Q: The target is a DUF2188 domain-containing protein: MSESTVRCWLVKREFGDRNIVTIVYATPDGTQYQRRERSSTALQTGSPVTAAADIPESDLEAVSDDEIRERYATEATRTANQYDPDEPI

The starting binder is a nanobody: EVKLVESGGGLVQPGGSLRLSCAASGSTSDILLMGWYRQTPGKQRDLVADISRGGYTYYGDSVKGRFTISRDNTKNTVYLQMNSLKPEDTAVYYCYGATLDLTTYWGQGTQVTVSS

A: All structures and outcomes here are model-based predictions, untested by experiment.

Q: Numbering each chain sequentially, is predicted binding tighter or looser with serine in place of the nanobody's Arg53?

A: Neither, really, so the starting design remains the incumbent. Either side chain at this CDR2 position only grazes target Glu70, so there seems little to lose.

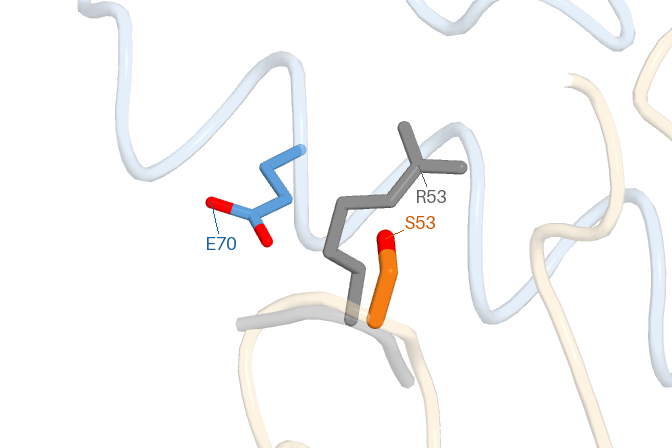
Serine in place of Arg53 near target Glu70, with the old side chain gray, the new one orange and target residues blue. Each close-up shows one of several predicted models, with close polar atoms joined by dashes; the description keeps to bonds found in a majority of the models.

Q: Is the candidate with tyrosine in place of Ser52 and aspartate in place of Tyr58 a stronger or weaker binder?

A: Much weaker, by prediction. In the incumbent, these CDR2 residues rest against target Thr74 and Arg78, respectively. The candidate has no reliable placement; crowding at 52 or losing the ring at 58 could be responsible.

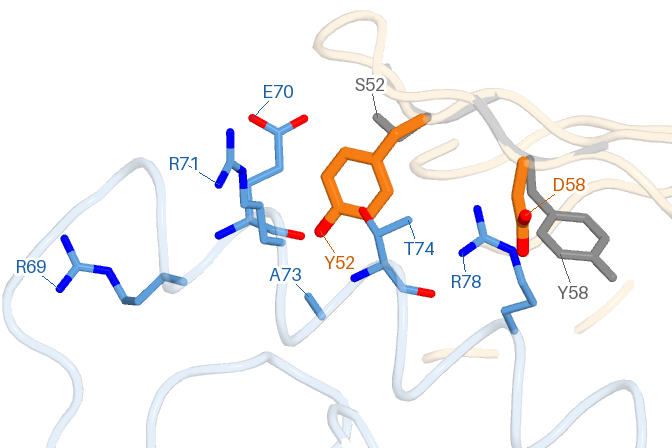
Tyrosine in place of Ser52 and aspartate in place of Tyr58, overlaid on the incumbent's pose near target Thr74 and Arg78.

Q: Is binding gained or reduced with isoleucine in place of Leu33 and glutamate in place of Tyr58?

A: Reduced, in the model. Leu33 in CDR1 lies against target Thr74, Thr77 and Arg78, the last shared with binder Tyr58. The new pose is uncertain, but reshaping one side chain and charging the other may spoil that packing.

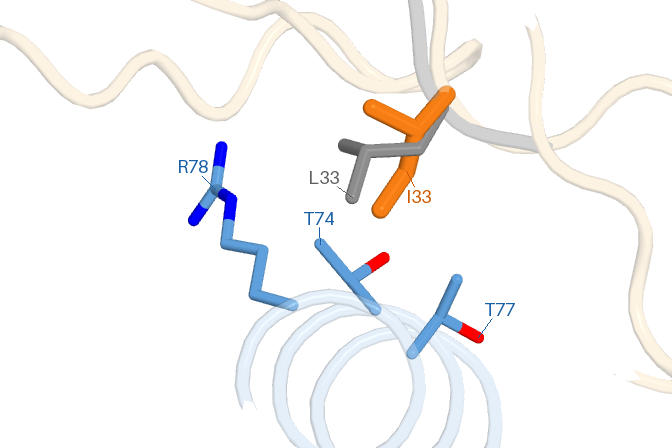
Isoleucine in place of Leu33, with target Thr74, Thr77 and Arg78.

Q: Should tryptophan in place of Tyr56 and tyrosine in place of Thr99 go into affinity maturation?

A: Yes; they are predicted to boost binding, and this candidate becomes the incumbent. The larger ring at 56 keeps target Arg71 and trades Glu70 for Glu67, while position 99 in CDR3 still only brushes target Thr77. Target Glu70 gains a salt bridge to binder Arg53 and loses its hydrogen bond to the backbone of binder Gly54. Neither edit can take the credit alone.

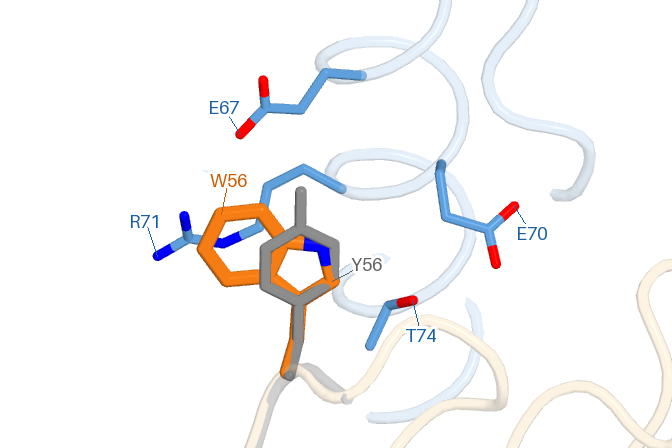
Tryptophan in place of Tyr56, with target Glu67, Glu70 and Arg71.

Q: Which direction does affinity move with lysine in place of Tyr99 and alanine in place of Leu102?

A: Sharply downward, as computed. Neither new CDR3 residue keeps a stable contact. Leu102 sits against target Pro28, Thr77 and Ala80 in the incumbent, so lost hydrophobic packing is a plausible contributor.

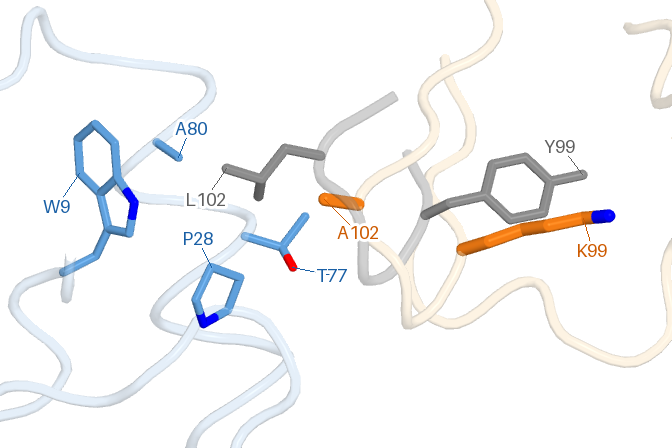
Lysine in place of Tyr99 and alanine in place of Leu102, with target Pro28, Thr77 and Ala80.

Q: Tighter or looser binding with threonine in place of Asp50?

A: Far looser, the model predicts. Asp50 in CDR2 forms a salt bridge with target Arg78, which neutral threonine cannot do. The nanobody docks differently, with its Thr50 against target Pro88, suggesting that the charge pair anchors the original pose.

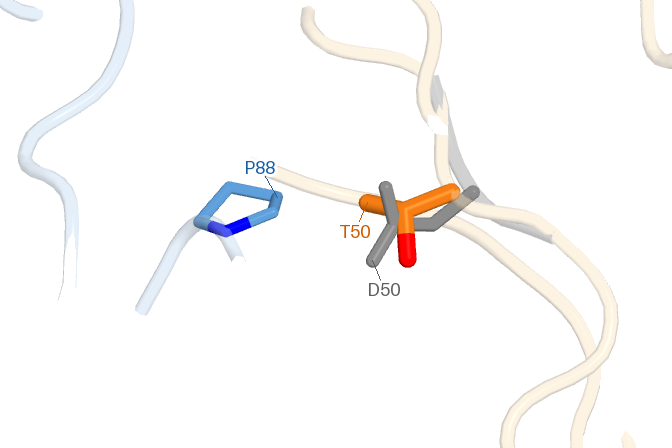
Threonine in place of Asp50 near target Pro88, with the old binder overlaid on the new pose.

Q: Is the candidate with methionine in place of Leu33 and tryptophan in place of Arg53 stronger or weaker than the incumbent?

A: Its predicted binding is much weaker. The edits remove the salt bridge to target Glu70 and alter a side chain nestled against target Thr77 and Arg78. Either could matter, and no dependable pose emerges.

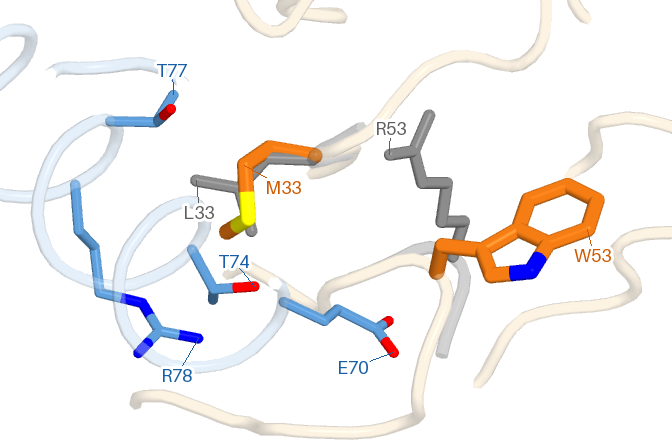
Methionine in place of Leu33 and tryptophan in place of Arg53, with target Glu70, Thr77 and Arg78.

Q: Is binding gained or reduced with proline in place of Arg53?

A: Greatly reduced, by prediction, with no clear docking arrangement. Proline cannot pair with target Glu70. Serine is tolerated in the starting design, which lacks that bridge, so the cost may reflect the newer bridge, proline's constraint on the backbone, or both.

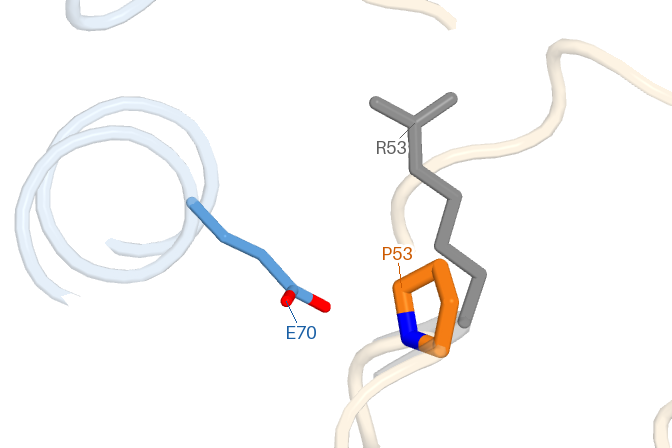
Proline in place of Arg53, with target Glu70.

Q: Should phenylalanine in place of both Tyr58 and Leu102 go into affinity maturation?

A: No; the pair seems to undermine modelled binding. Phe58 still meets target Arg78, and Phe102 adds target Trp9 and Ala76 to leucine's contacts, but binder Leu100 loses target Asp29. Touching more of the target need not mean fitting it better.

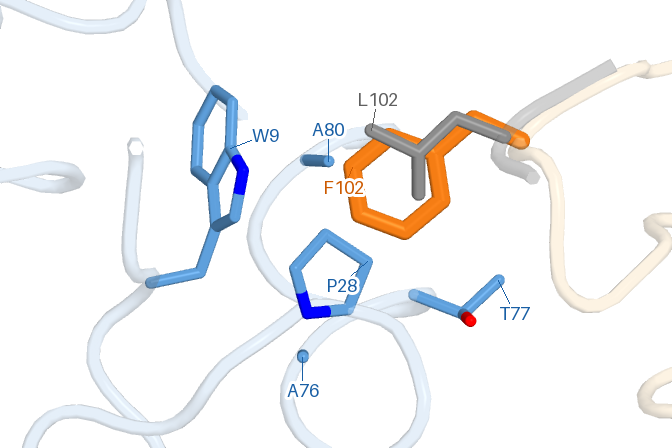
Phenylalanine in place of Leu102, with target Trp9, Pro28 and Ala76.

Q: Which direction does affinity move with only alanine in place of Leu102?

A: Steeply downward, in the prediction. Alanine appears too short to reach target Pro28, Thr77 and Ala80. This candidate isolates the edit and points to that largely nonpolar patch as an anchor.

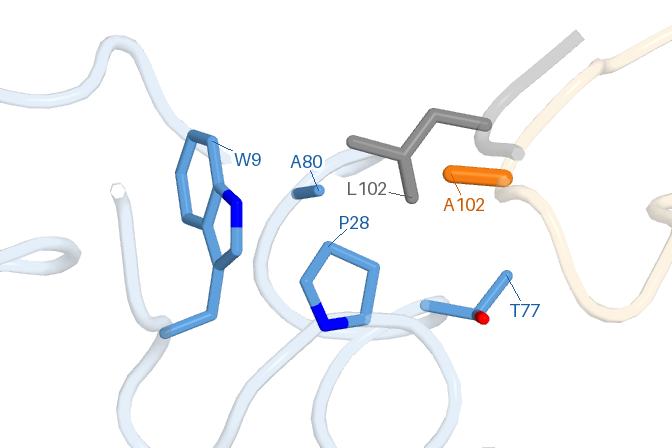
Alanine in place of Leu102, with target Pro28, Thr77 and Ala80.

Q: Tighter or looser binding with glycine in place of Thr104?

A: Neither, as modelled, so the incumbent stays. Target Asn81 loses hydrogen bonds to Thr104 in CDR3 and Tyr37 in the framework. Binder Tyr96 now leans on it instead, which may compensate.

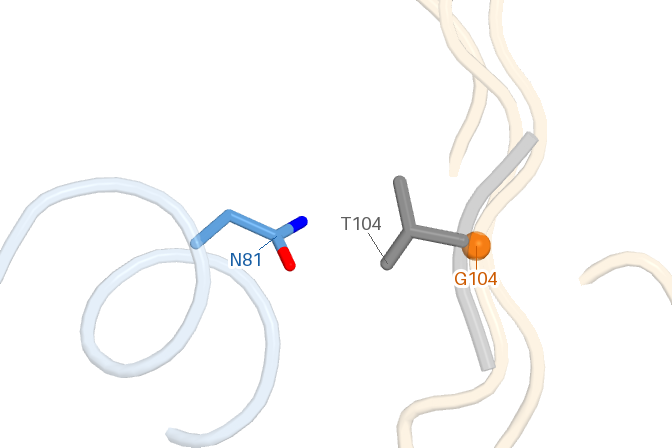
Glycine in place of Thr104, with target Asn81.

Q: Does arginine in place of Leu33, with valine in place of Leu100, make a stronger or weaker binder?

A: A far weaker one is predicted. Arginine could bring positive charge beside target Arg78, and valine shortens a CDR3 side chain that touches target Asp29. Without a trustworthy pose, both explanations are tentative.

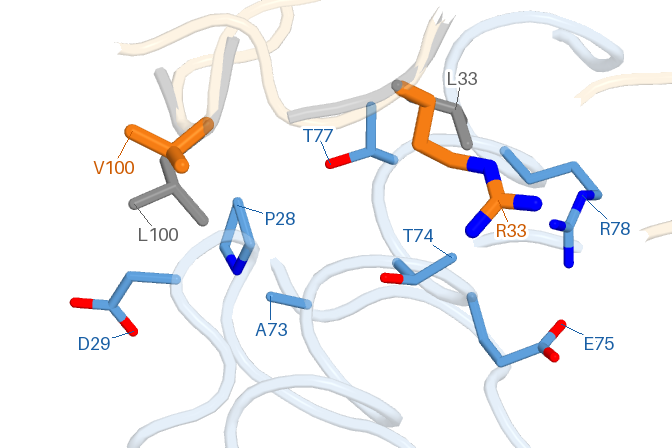
Arginine in place of Leu33 and valine in place of Leu100, overlaid on the incumbent's pose near target Asp29 and Arg78.

Q: Is binding gained or reduced with tyrosine in place of Trp56 and valine in place of Leu102?

A: Computed binding is greatly reduced. Tyr56 meets target Thr74 and hydrogen-bonds to target Glu75, while target Glu70 swaps its bridge to binder Arg53 for a bond to the binder's Gly54 backbone. The shorter Val102 keeps target Pro28 and Ala80 but misses Thr77. Both edits may contribute.

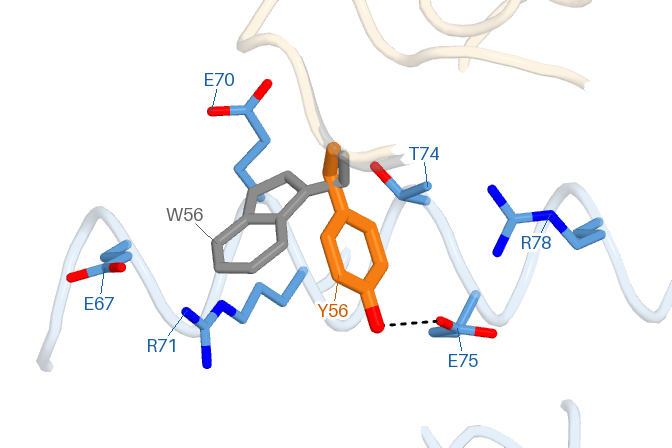
Tyrosine in place of Trp56, with target Glu70, Thr74 and Glu75.

Q: Should aspartate in place of Tyr99 go into affinity maturation?

A: No; it is expected to weaken binding. Both residues merely skim target Thr77, so direct contacts don't explain this. Binder Arg53 again loses its bridge to target Glu70, hinting at an indirect effect.

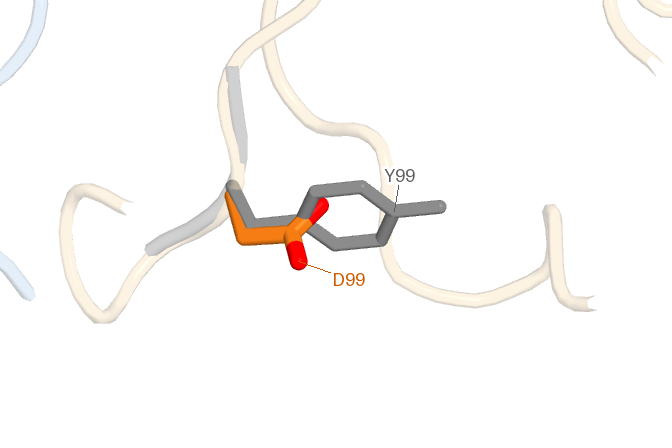
Aspartate in place of Tyr99, with no target residue near enough to draw.

Q: Which direction does affinity move with asparagine in place of Leu32 and phenylalanine in place of Leu102?

A: Far downward, by prediction, and the pose is unresolved. Leu32 in CDR1 covers target Ala73 and Thr77, a surface that polar asparagine may suit poorly. The bulkier ring at binder position 102 could share the blame.

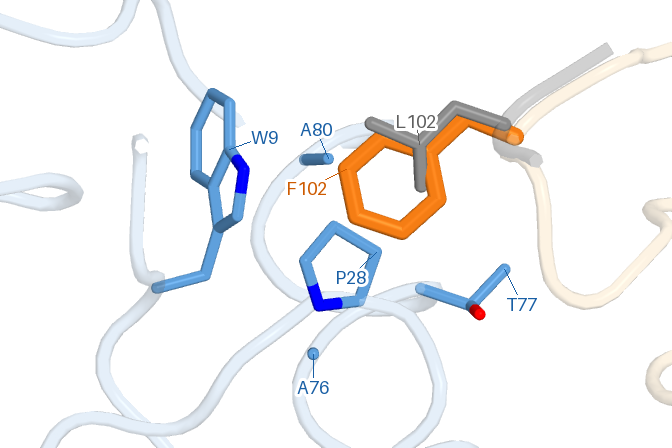
Phenylalanine in place of Leu102, with target Pro28, Thr77 and Ala80.

Q: Tighter or looser binding with glutamate in place of Trp56?

A: Neither, really, in the model, and tryptophan stays. Glutamate gives up the packing against target Glu67 and Arg71, scarcely reaching the latter. The large ring therefore seems dispensable here.

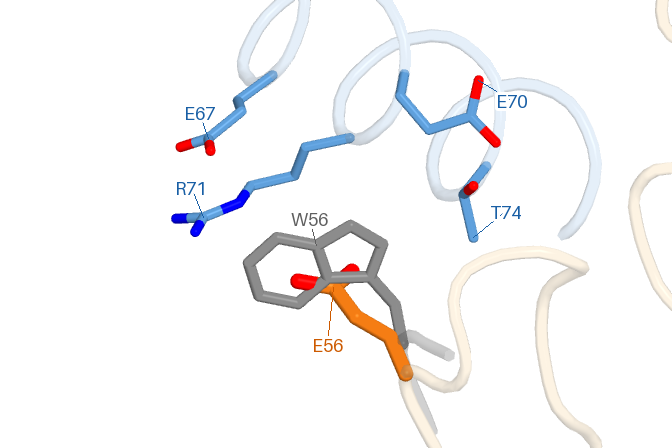
Glutamate in place of Trp56, with target Glu67 and Arg71.

Q: Is the candidate with arginine in place of Gly54 a stronger or weaker binder?

A: Stronger, by prediction, and it becomes the incumbent. Glycine hardly reaches target Glu70, whereas arginine extends from CDR2 to lie against it, although binder Ser52 loosens its contact with target Thr74. A long, positive side chain plausibly suits this acidic stretch of helix.

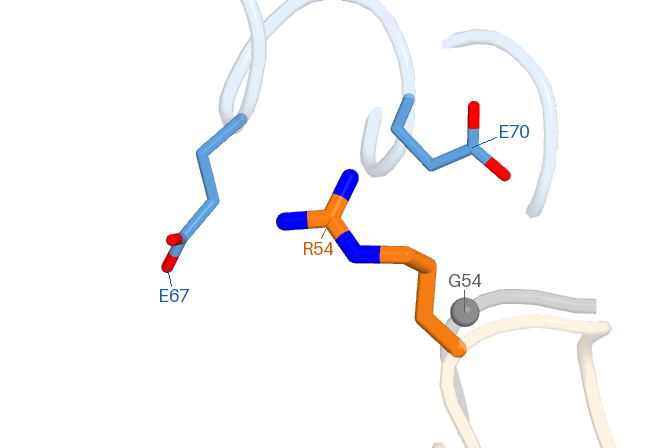
Arginine in place of Gly54, with target Glu67 and Glu70.

Q: Is binding gained or reduced with asparagine in place of Ser52 and lysine in place of Leu100?

A: Gained, as computed, and both edits are kept. Asn52 hydrogen-bonds to target Thr74, which the shorter serine only grazes. Lys100 retains target Asp29, whose charge it may complement, and adds target Ala73. Binder Arg54 also gains a salt bridge to target Glu70. The two edits' contributions cannot be separated.

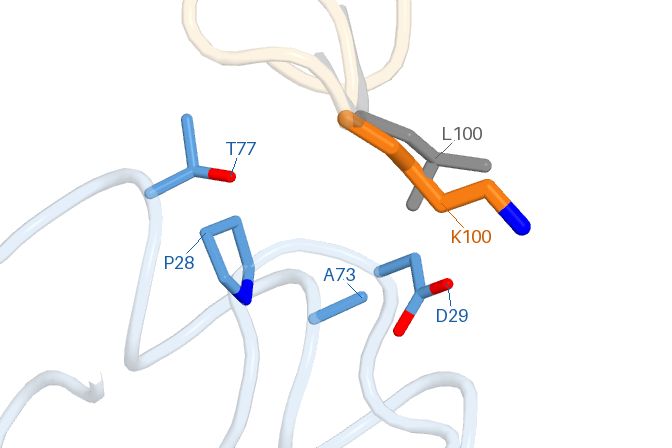
Lysine in place of Leu100, with target Asp29 and Ala73.

Q: Which design is best overall?

A: This one, predicted to bind far better than the start: EVKLVESGGGLVQPGGSLRLSCAASGSTSDILLMGWYRQTPGKQRDLVADINRRGWTYYGDSVKGRFTISRDNTKNTVYLQMNSLKPEDTAVYYCYGAYKDLTTYWGQGTQVTVSS

It carries asparagine in place of Ser52, arginine in place of Gly54, tryptophan in place of Tyr56, tyrosine in place of Thr99 and lysine in place of Leu100.

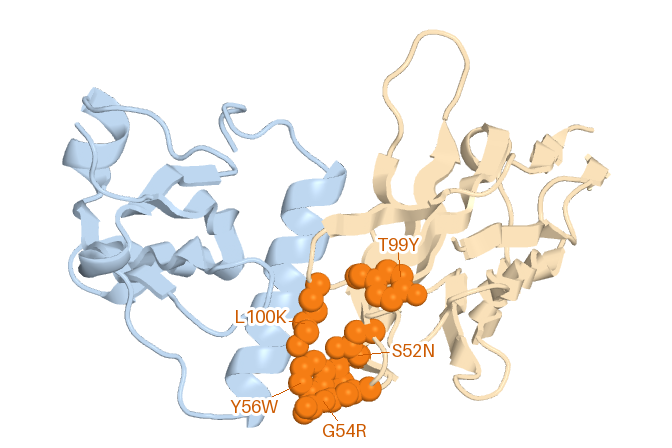
The final complex, with the target pale blue, the binder pale orange and side chains that differ from the start as orange spheres.

Q: What does this target want from a binder?

A: The predictions favor two anchors: an acidic residue at binder position 50 for target Arg78, and leucine at 102 for target Pro28, Thr77 and Ala80. They also favor arginines at 53 and 54, which both bridge to target Glu70 in the final design, with 54 reaching target Asp66 too.

On the less certain evidence of paired edits, they favor binder leucines at 32 and 33 and tyrosine at 58 against the target helix, asparagine at 52 for target Thr74, and lysine at 100 beside target Asp29. Binder positions 56 and 104 look more forgiving.

They disfavor removing the charge at 50, shrinking 102, and placing proline at 53 or aspartate at 99. Every candidate that alters binder Leu33 or Tyr58 also fares worse, though always alongside another edit.